The target is a glyoxalase-like domain-containing protein from an unclassified Lysobacter, possibly a single domain of it: MTQLSAAAVMFVDNVDRISAFYRGVAAMTVVHADDEHVVLEAAGFQLIVHAIRYSDAGETTTYPLREDGCIKLCLPVSDIDTARSVAVGLGGELWPPEREWQARGVRVCDGRDPEGNVFQLRQSVS

The starting binder is a nanobody: EVQLVESGGGLVQAGGSLRLSCVASGITISNDILAWYRQPPGNERDWVATIVDSIKNYADSVKGRFTVSRDNAKNTLYLQMNSLEPEDTATYYCWDADSKIWGQGTLVTVSS

Predicted complex (target, then binder):
Amino acid sequence: MTQLSAAAVMFVDNVDRISAFYRGVAAMTVVHADDEHVVLEAAGFQLIVHAIRYSDAGETTTYPLREDGCIKLCLPVSDIDTARSVAVGLGGELWPPEREWQARGVRVCDGRDPEGNVFQLRQSVS
Amino acid sequence: EVQLVESGGGLVQAGGSLRLSCVASGITISNDILAWYRQPPGNERDWVATIVDSIKNYADSVKGRFTVSRDNAKNTLYLQMNSLEPEDTATYYCWDADSKIWGQGTLVTVSS
């Protein structure tokens, strides 16, 4: 890897749980991990999953859906159906198939991660 | 050649216990996201349990009765199933999310 990747930092209550979620659902590679953050990488993009210090929510709190976030992660995957199965096992979910949409060879599905953050998966349809 | 092979299924009476094993060959599963699924007769495959590192998650229907674990030295994933109910009757599959490989399944039948 010889050039900088575009990146985003996501502040979360449980780094291990959220990083495992995106690692599994979006097939990302762990390139760094310590007690405070994990760096995931795929397709020239890095997602930095970083601990929130002094969070009011705590580690075991139920998380409401955050549909009003100003930024939504949109991640490529090879198979949305597989990702749906992975998401359930890692504490999140994808929306049901009837809420998917498709245009110009791209199948799209939104979901929520274990802390209620909305994200999107994109699959090329060949 | 990469394979996941489940074993330990069989017929058991309600209230009984079984331990399922899933042995991996051709890959090392020690750091992988691993899961158990089950497919009841005539139904879709349902998630049962997931293990990654120290994190274990369970479907609500099995919490407190089932325990997922792994033995890295034996390259094996386990599902300890206690207090079995007839509704637990299904073919149980192991799955490695990192390699995207499914096992062949092992049938568990719980009689009332």
């Amino acid at each position: 890897m010889t050039q900088l990747s575009a990146a985003a930092v996501m502040f979360v209550d449980n780094v291990d749980r959220i990083s495992a979620f995106y690692r599994g659902v979006a097939a990302m590679t762990v390139v760094h991990a310590d007690d405070e953050h994990v760096v995931l990488e795929a397709a020239g993009f890095q997602l930095i999953v970083h601990a929130i210090r002094y969070s009011d929510a705590g580690e075991t709190t139920t998380y409401p859906l955050r549909e009003d976030g100003c930024i939504k992660l949109c991640l490529p995957v090879s198979d949305i159906d597989t990702a749906r199965s992975v998401a359930v096992g890692l504490g999140g979910e994808l929306w049901p198939p009837e809420r998917e949409w498709q245009a110009r060879g791209v199948r799209v599905c939104d979901g929520r991660d274990p802390e209620g953050n909305v994200f999107q998966l994109r699959q090329s349809v060949s | 050649e990469v394979q996941l092979v489940e074993s330990g299924g069989g017929l058991v009476q309600a209230g009984g216990s079984l331990r399922l094993s899933c042995v991996a060959s051709g890959i090392t599963i020690s750091n992988d996201i691993l899961a158990w699924y089950r497919q009841p007769p005539g139904n879709e495959r349902d998630w049962v349990a997931t293990i990654v590192d120290s994190i274990k998650n369970y479907a609500d229907s099995v919490k407190g009765r089932f325990t997922v674990s792994r033995d890295n030295a034996k390259n094996t994933l386990y599902l300890q199933m206690n207090s079995l109910e007839p509704e637990d009757t299904a073919t149980y599959y192991c799955w490695d999310a990192d390699s995207k490989i499914w096992g062949q399944g092992t049938l568990v039948t719980v009689s009332s």

The site is largely helical. On one side, target Arg23 meets binder Asn31, Ile33 and Asp98. On the other, the target stretch from Thr82 to Gly89 meets binder Tyr37, Trp47, Thr50, Asn57 and Trp95. Numbering runs sequentially along each chain and follows no antibody scheme. None of these binders has been made or assayed, so all structures and outcomes are computed.

The starting design is the running best for the first variant, D32Y+T50R. In CDR1, Asp32 grazes target Arg23, while in CDR2, Thr50 rests against target Gly89 and hydrogen-bonds to its backbone. Predicted binding strength is far lower than for the running best, and no reliable pose emerges. Arginine may be too long for this close approach, although Tyr32 could also be responsible.

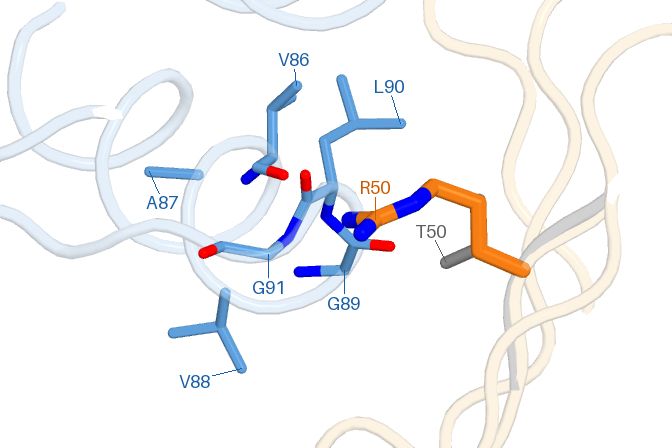
T50R laid onto the earlier pose near target Val86, Gly89 and Leu90, with the old side chain gray, the new one orange and target residues blue. Each close-up shows one of several predicted models, with close polar atoms joined by dashes; the text goes by what most predictions agree on, which may be fewer bonds.

T50P+D98N changes the same threonine along with Asp98, the CDR3 residue that forms a salt bridge with target Arg23. Set against the running best, this variant is predicted to be a much weaker binder. Its placement is uncertain, but proline has no hydroxyl and asparagine no charge, so two polar links are probably at risk.

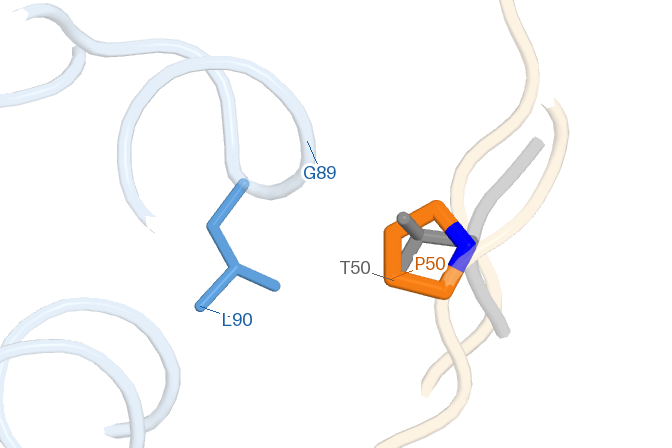
T50P beside target Gly89 and Leu90.

D32Y+I55T alters Asp32, at the edge of target Arg23, and CDR2 residue Ile55, which lies against target Asp16. With both in place, the target is expected to be engaged far worse, and the model settles on no pose. Tyr32 has now appeared in two poor variants, which makes it a suspect, though it has not been isolated.

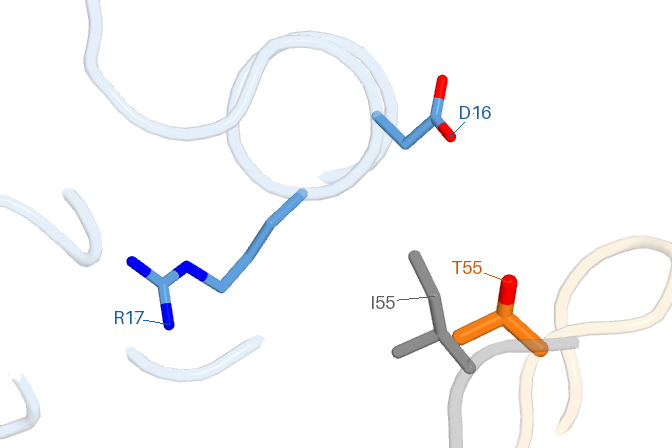
I55T near target Asp16 and Arg17.

I55E+K100R replaces that isoleucine next to target Asp16, together with Lys100 of CDR3, which only brushes target Ser78. The variant is predicted to bind better and becomes the running best. Glu55 forms a salt bridge with target Arg17, while Arg100 hydrogen-bonds to the backbone of target Gly24 and leans on Ala27. Either new anchor could outweigh the contacts lost from binder Ile33 to target Leu90 and from binder Asn57 to target Gly89.

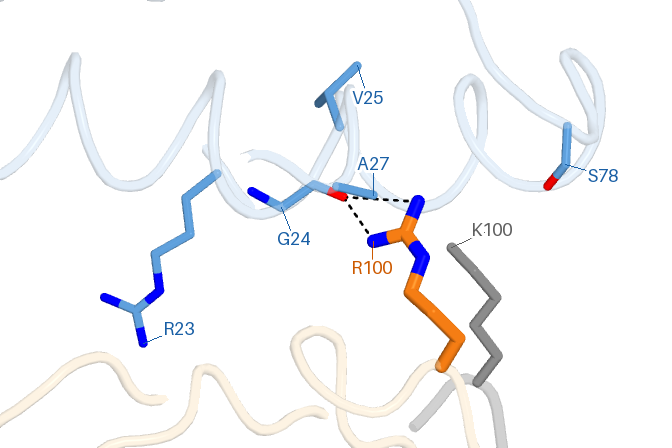
K100R among target Gly24, Ala27 and Ser78.

D32Q+R100I exchanges Asp32, still skimming target Arg23, and the arginine that contacts target Gly24 and Ala27. Computed binding strength falls far below that of the running best, with no dependable pose. An isoleucine side chain cannot donate a hydrogen bond, which may explain the drop.

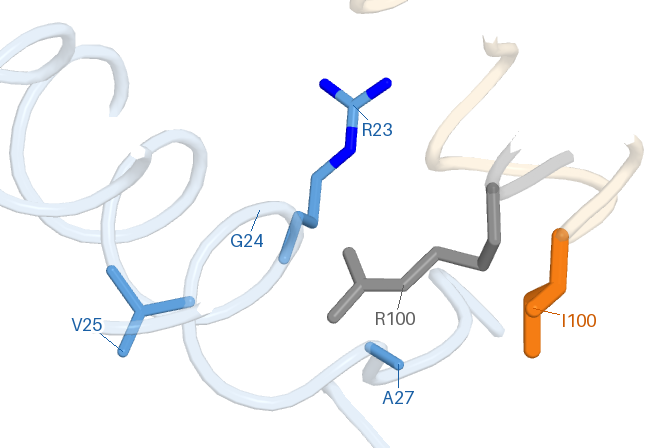
R100I near target Gly24 and Ala27.

T50Y+R100Y puts tyrosines at two positions that hydrogen-bond to the target backbone, at Gly89 and Gly24 respectively. The variant is modelled as a far weaker binder than the running best and cannot be placed with confidence. Tyrosine can donate a hydrogen bond, but its rigid ring may hold the hydroxyl in an unsuitable spot.

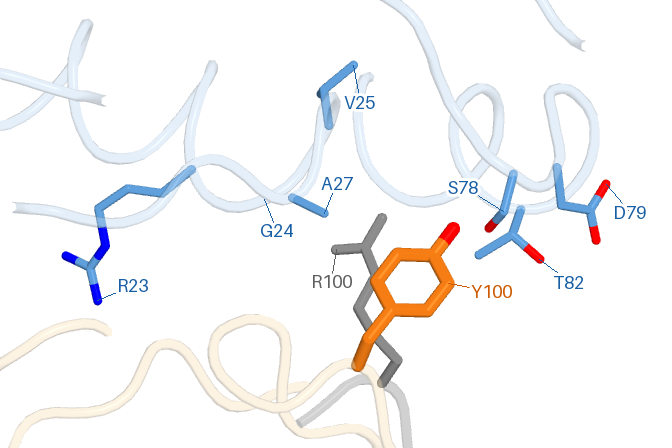
R100Y with target Gly24, Ala27, Asp79 and Thr82.

I33R+R100I changes CDR1 residue Ile33, which sits against target Ala20 and Arg23, and again replaces the arginine bonded to target Gly24. Predicted engagement of the target is far worse, and no clear pose results. Besides the missing Arg100, trading a nonpolar contact for a positive charge beside target Arg23 is a plausible cost.

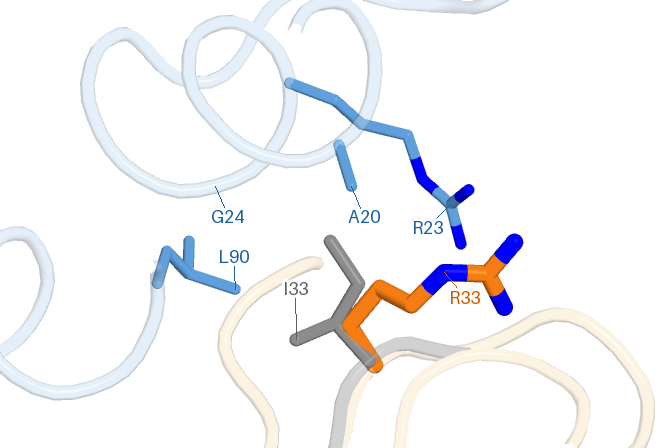
I33R laid onto the earlier pose beside target Ala20, Arg23 and Leu90.

V52T+A97S adds hydroxyls at two marginal positions: Val52 of CDR2 just reaches target Ala20 and Leu90, and Ala97 of CDR3 just reaches target Gly24. The variant is predicted to bind far better, and both substitutions are carried forward. The new side chains remain marginal, although binder Ile33 regains target Leu90 and binder Asn57 its bond to target Gly89. These small shifts do not readily explain so large a gain.

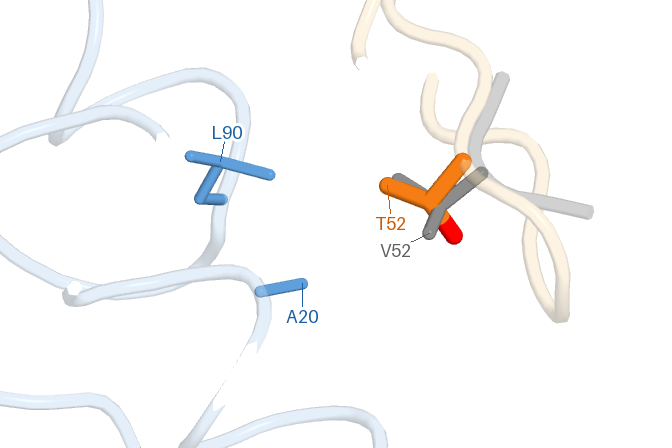
V52T near target Ala20 and Leu90.

S54T+R100I alters Ser54, in faint contact with target Asp16 from CDR2, and the arginine at target Gly24 and Ala27. Predicted binding strength is far lower than for the running best. Thr54 stays peripheral, while Ile100 keeps the Ala27 contact but loses the hydrogen bond, and contacts around target Gly89 and Leu90 rearrange. Nonpolar contact alone seems insufficient at position 100.

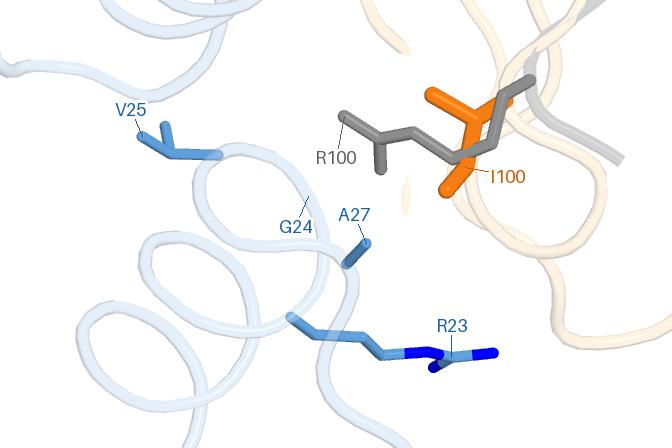
R100I beside target Gly24, Val25 and Ala27.

In I33R+T50V, the outgoing Ile33 touches target Ala20, Arg23 and Leu90, and Thr50 at this stage lies against target Gly89 and Leu90. Set against the running best, the variant is a much weaker binder in the prediction, with no trustworthy pose. A charged Arg33 may sit poorly against nonpolar target Ala20 and Leu90, though the loss of the hydroxyl at position 50 could matter too.

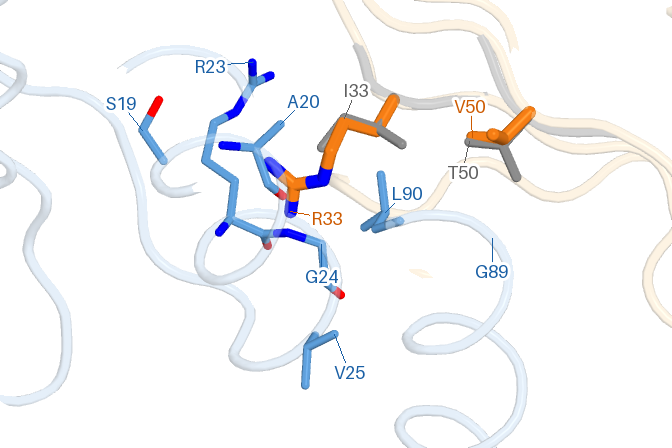
I33R+T50V laid onto the earlier pose near target Ala20, Arg23, Gly89 and Leu90.

T52N+R100F replaces Thr52, lightly touching target Ala20 and Leu90, and the arginine bonded to target Gly24. With this pair, the target is expected to be engaged far worse. Asn52 remains marginal, while Phe100 meets target Ala27, Val77, Asp79, Thr82 and Ala83. The Gly24 bond is gone, however, as is the bond from binder Asn57 to target Gly89. Broader contact apparently does not make up for these specific links.

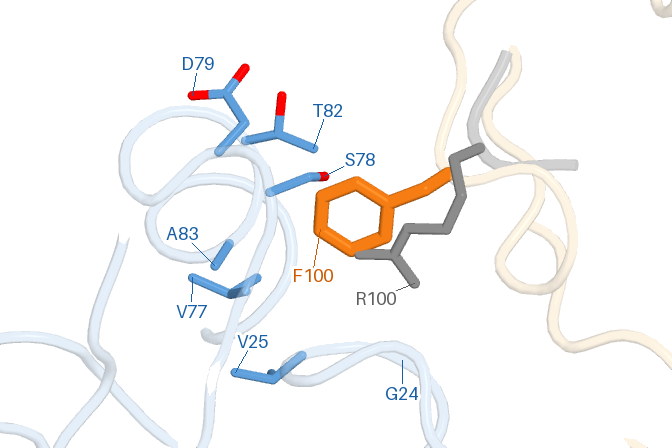
R100F among target Gly24, Val77, Asp79, Thr82 and Ala83.

D32N+S97Y changes two residues that each only graze target Arg23. The variant is predicted to bind better and becomes the running best. Asn32 stays at the edge, but Tyr97 fits against target Gly24, Val86 and Leu90 and hydrogen-bonds to the Val86 backbone. Binder Tyr37 shifts from target Ser85 to Val86, where binder Trp102 joins it. A ring spanning both sides of the site is the likelier source of the gain, although Asn32 may contribute.

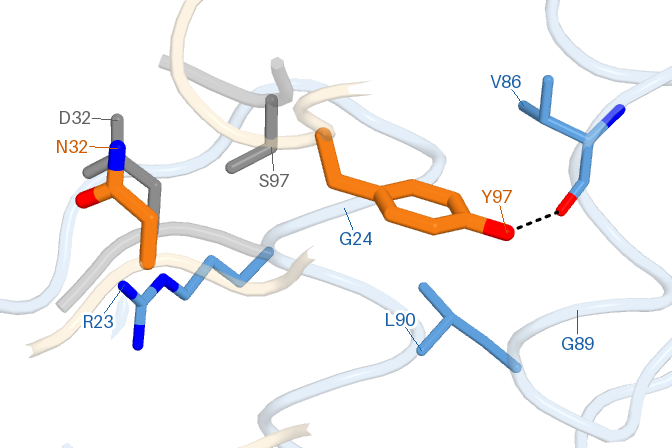
D32N+S97Y with target Arg23, Gly24, Val86 and Leu90.

T50H+E55A replaces the threonine bonded to target Gly89 and the glutamate paired with target Arg17. Computed binding strength is lower than for the running best. His50 keeps the backbone bond and adds contact with target Leu90, but Ala55 has no lasting partner and binder Trp47 loses target Val88. The missing salt bridge is the simplest explanation.

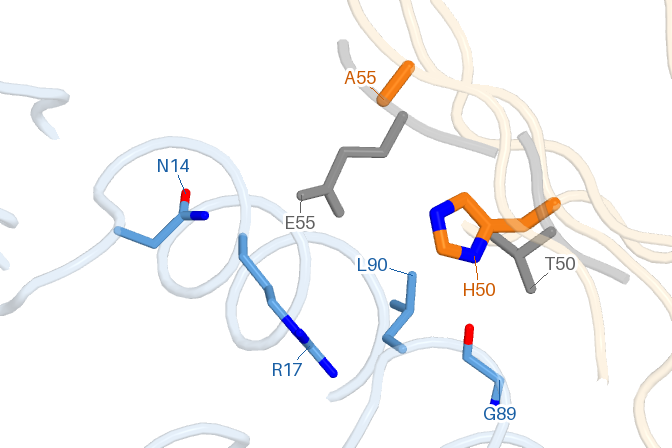
T50H+E55A near target Arg17, Gly89 and Leu90.

T52I+Y97W enlarges Thr52, on the fringe of target Ala20, and Tyr97, set among target Gly24, Val86 and Leu90. The variant is predicted to be a far weaker binder than the running best, and its pose is unresolved. Tryptophan may be too wide for this space, and it lacks the tyrosine hydroxyl.

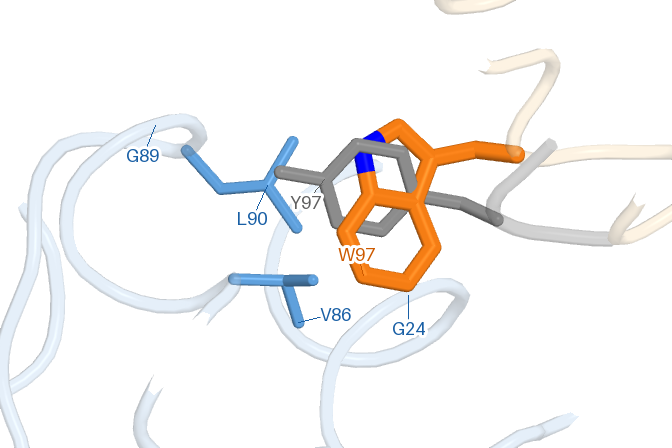
Y97W beside target Gly24, Val86 and Leu90.

T52L+Y97W makes the same exchange at the tyrosine bonded to target Val86, now with leucine replacing the threonine near target Ala20. Modelled engagement is far worse, again without a reliable pose. The shared tryptophan is the natural suspect, but both variants also put a larger, nonpolar residue at position 52.

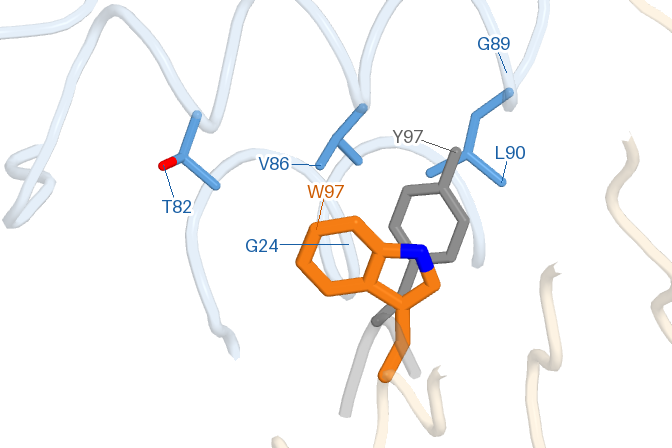
Y97W with target Gly24, Thr82, Val86 and Leu90.

N32Q+W95M lengthens Asn32, which skims target Arg23, and replaces Trp95 of CDR3, which covers target Thr82 and Val86. The variant is predicted to bind about equally, so the running best stands. Met95 retains only Val86, binder Tyr37 returns to target Ser85, and binder Arg100 gains a bond to the backbone of target Val25. A flexible nonpolar side chain seems adequate at position 95. The tolerance of Gln32 also suggests that R100I is the costly half of D32Q+R100I.

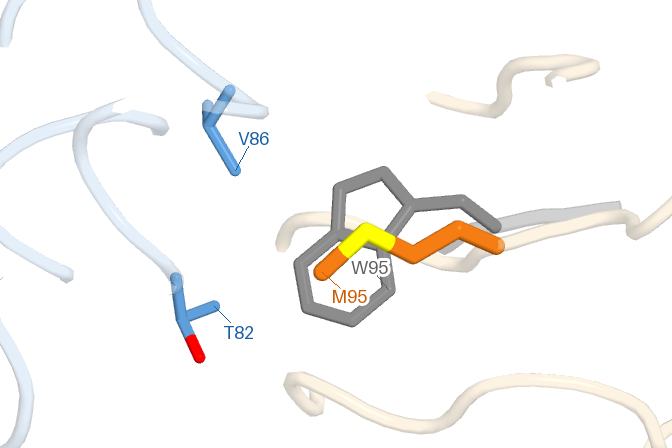
W95M beside target Thr82 and Val86.

I33E+E55Y replaces the isoleucine resting on target Ala20 and Arg23 and the glutamate that forms a salt bridge with target Arg17. Computed binding strength is far lower than for the running best, and the variant has no settled placement. Tyrosine cannot supply the charge that pairs with target Arg17, and Glu33 may suit the nonpolar contact at target Ala20 poorly, even with Arg23 nearby. Variants with either charge at position 33 have now fared badly, which suggests a preference for a nonpolar side chain there, though no variant isolates it.

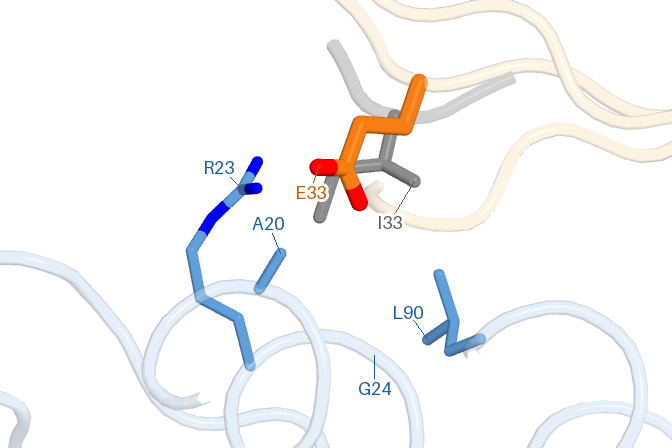
I33E beside target Ala20, Arg23, Gly24 and Leu90.

T50S+Y97S shrinks the residues that hydrogen-bond to the target backbone at Gly89 and Val86. Set against the running best, the variant is predicted to be a weaker binder. Ser50 keeps its bond, but Ser97 makes no stable contact, and binder Asp98 loses its salt bridge to target Arg23. The tyrosine therefore probably supports the surrounding interface as well as making contacts of its own.

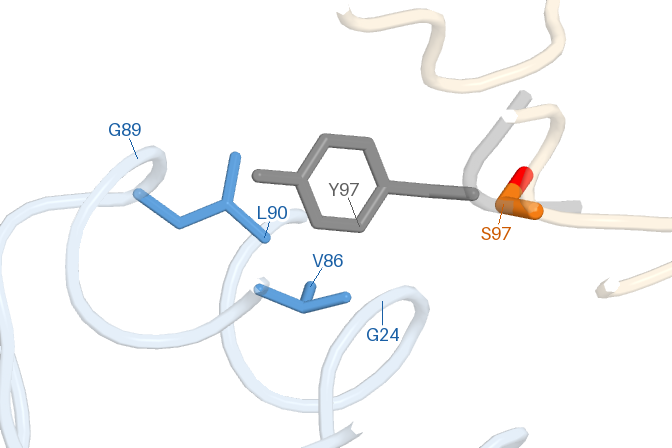
Y97S near target Gly24, Val86 and Leu90.

The best design overall carries D32N+V52T+I55E+A97Y+K100R and is predicted to bind far better than the start, with a confidently modelled interface: EVQLVESGGGLVQAGGSLRLSCVASGITISNNILAWYRQPPGNERDWVATITDSEKNYADSVKGRFTVSRDNAKNTLYLQMNSLEPEDTATYYCWDYDSRIWGQGTLVTVSS

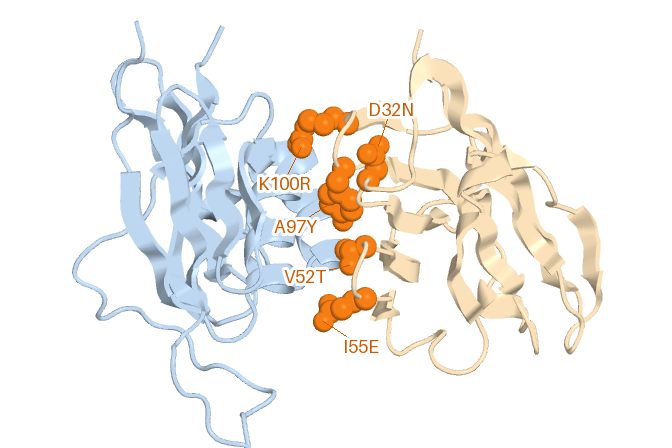
The final complex, with the target pale blue, the binder pale orange and the side chains that differ from the start as orange spheres.

The predictions favor a binder that pairs with the target's arginines, hydrogen-bonds to its exposed backbone and covers its nonpolar patch. Acidic side chains at binder positions 55 and 98 meet target Arg17 and Arg23. Arginine at 100 reaches the backbone of target Gly24, and a compact donor such as threonine at 50 reaches that of target Gly89. Tyrosine at 97 supplies both a backbone bond and a ring against target Val86 and Leu90. Around these, binder Ile33 rests on target Ala20 and Arg23, while framework residues Tyr37, Trp47 and Trp102, with tryptophan or methionine at 95, cover the helix around target Val86.

The predictions disfavor variants that replace binder Arg100 with a nonpolar or aromatic residue, remove either acid, or put a charge at position 33. They also disfavor those with tyrosine at 32, tryptophan or a return to serine at 97, or arginine, tyrosine, proline or valine at 50. Because substitutions come in pairs throughout, each preference is an inference, best supported where it recurs with different partners, as at position 100.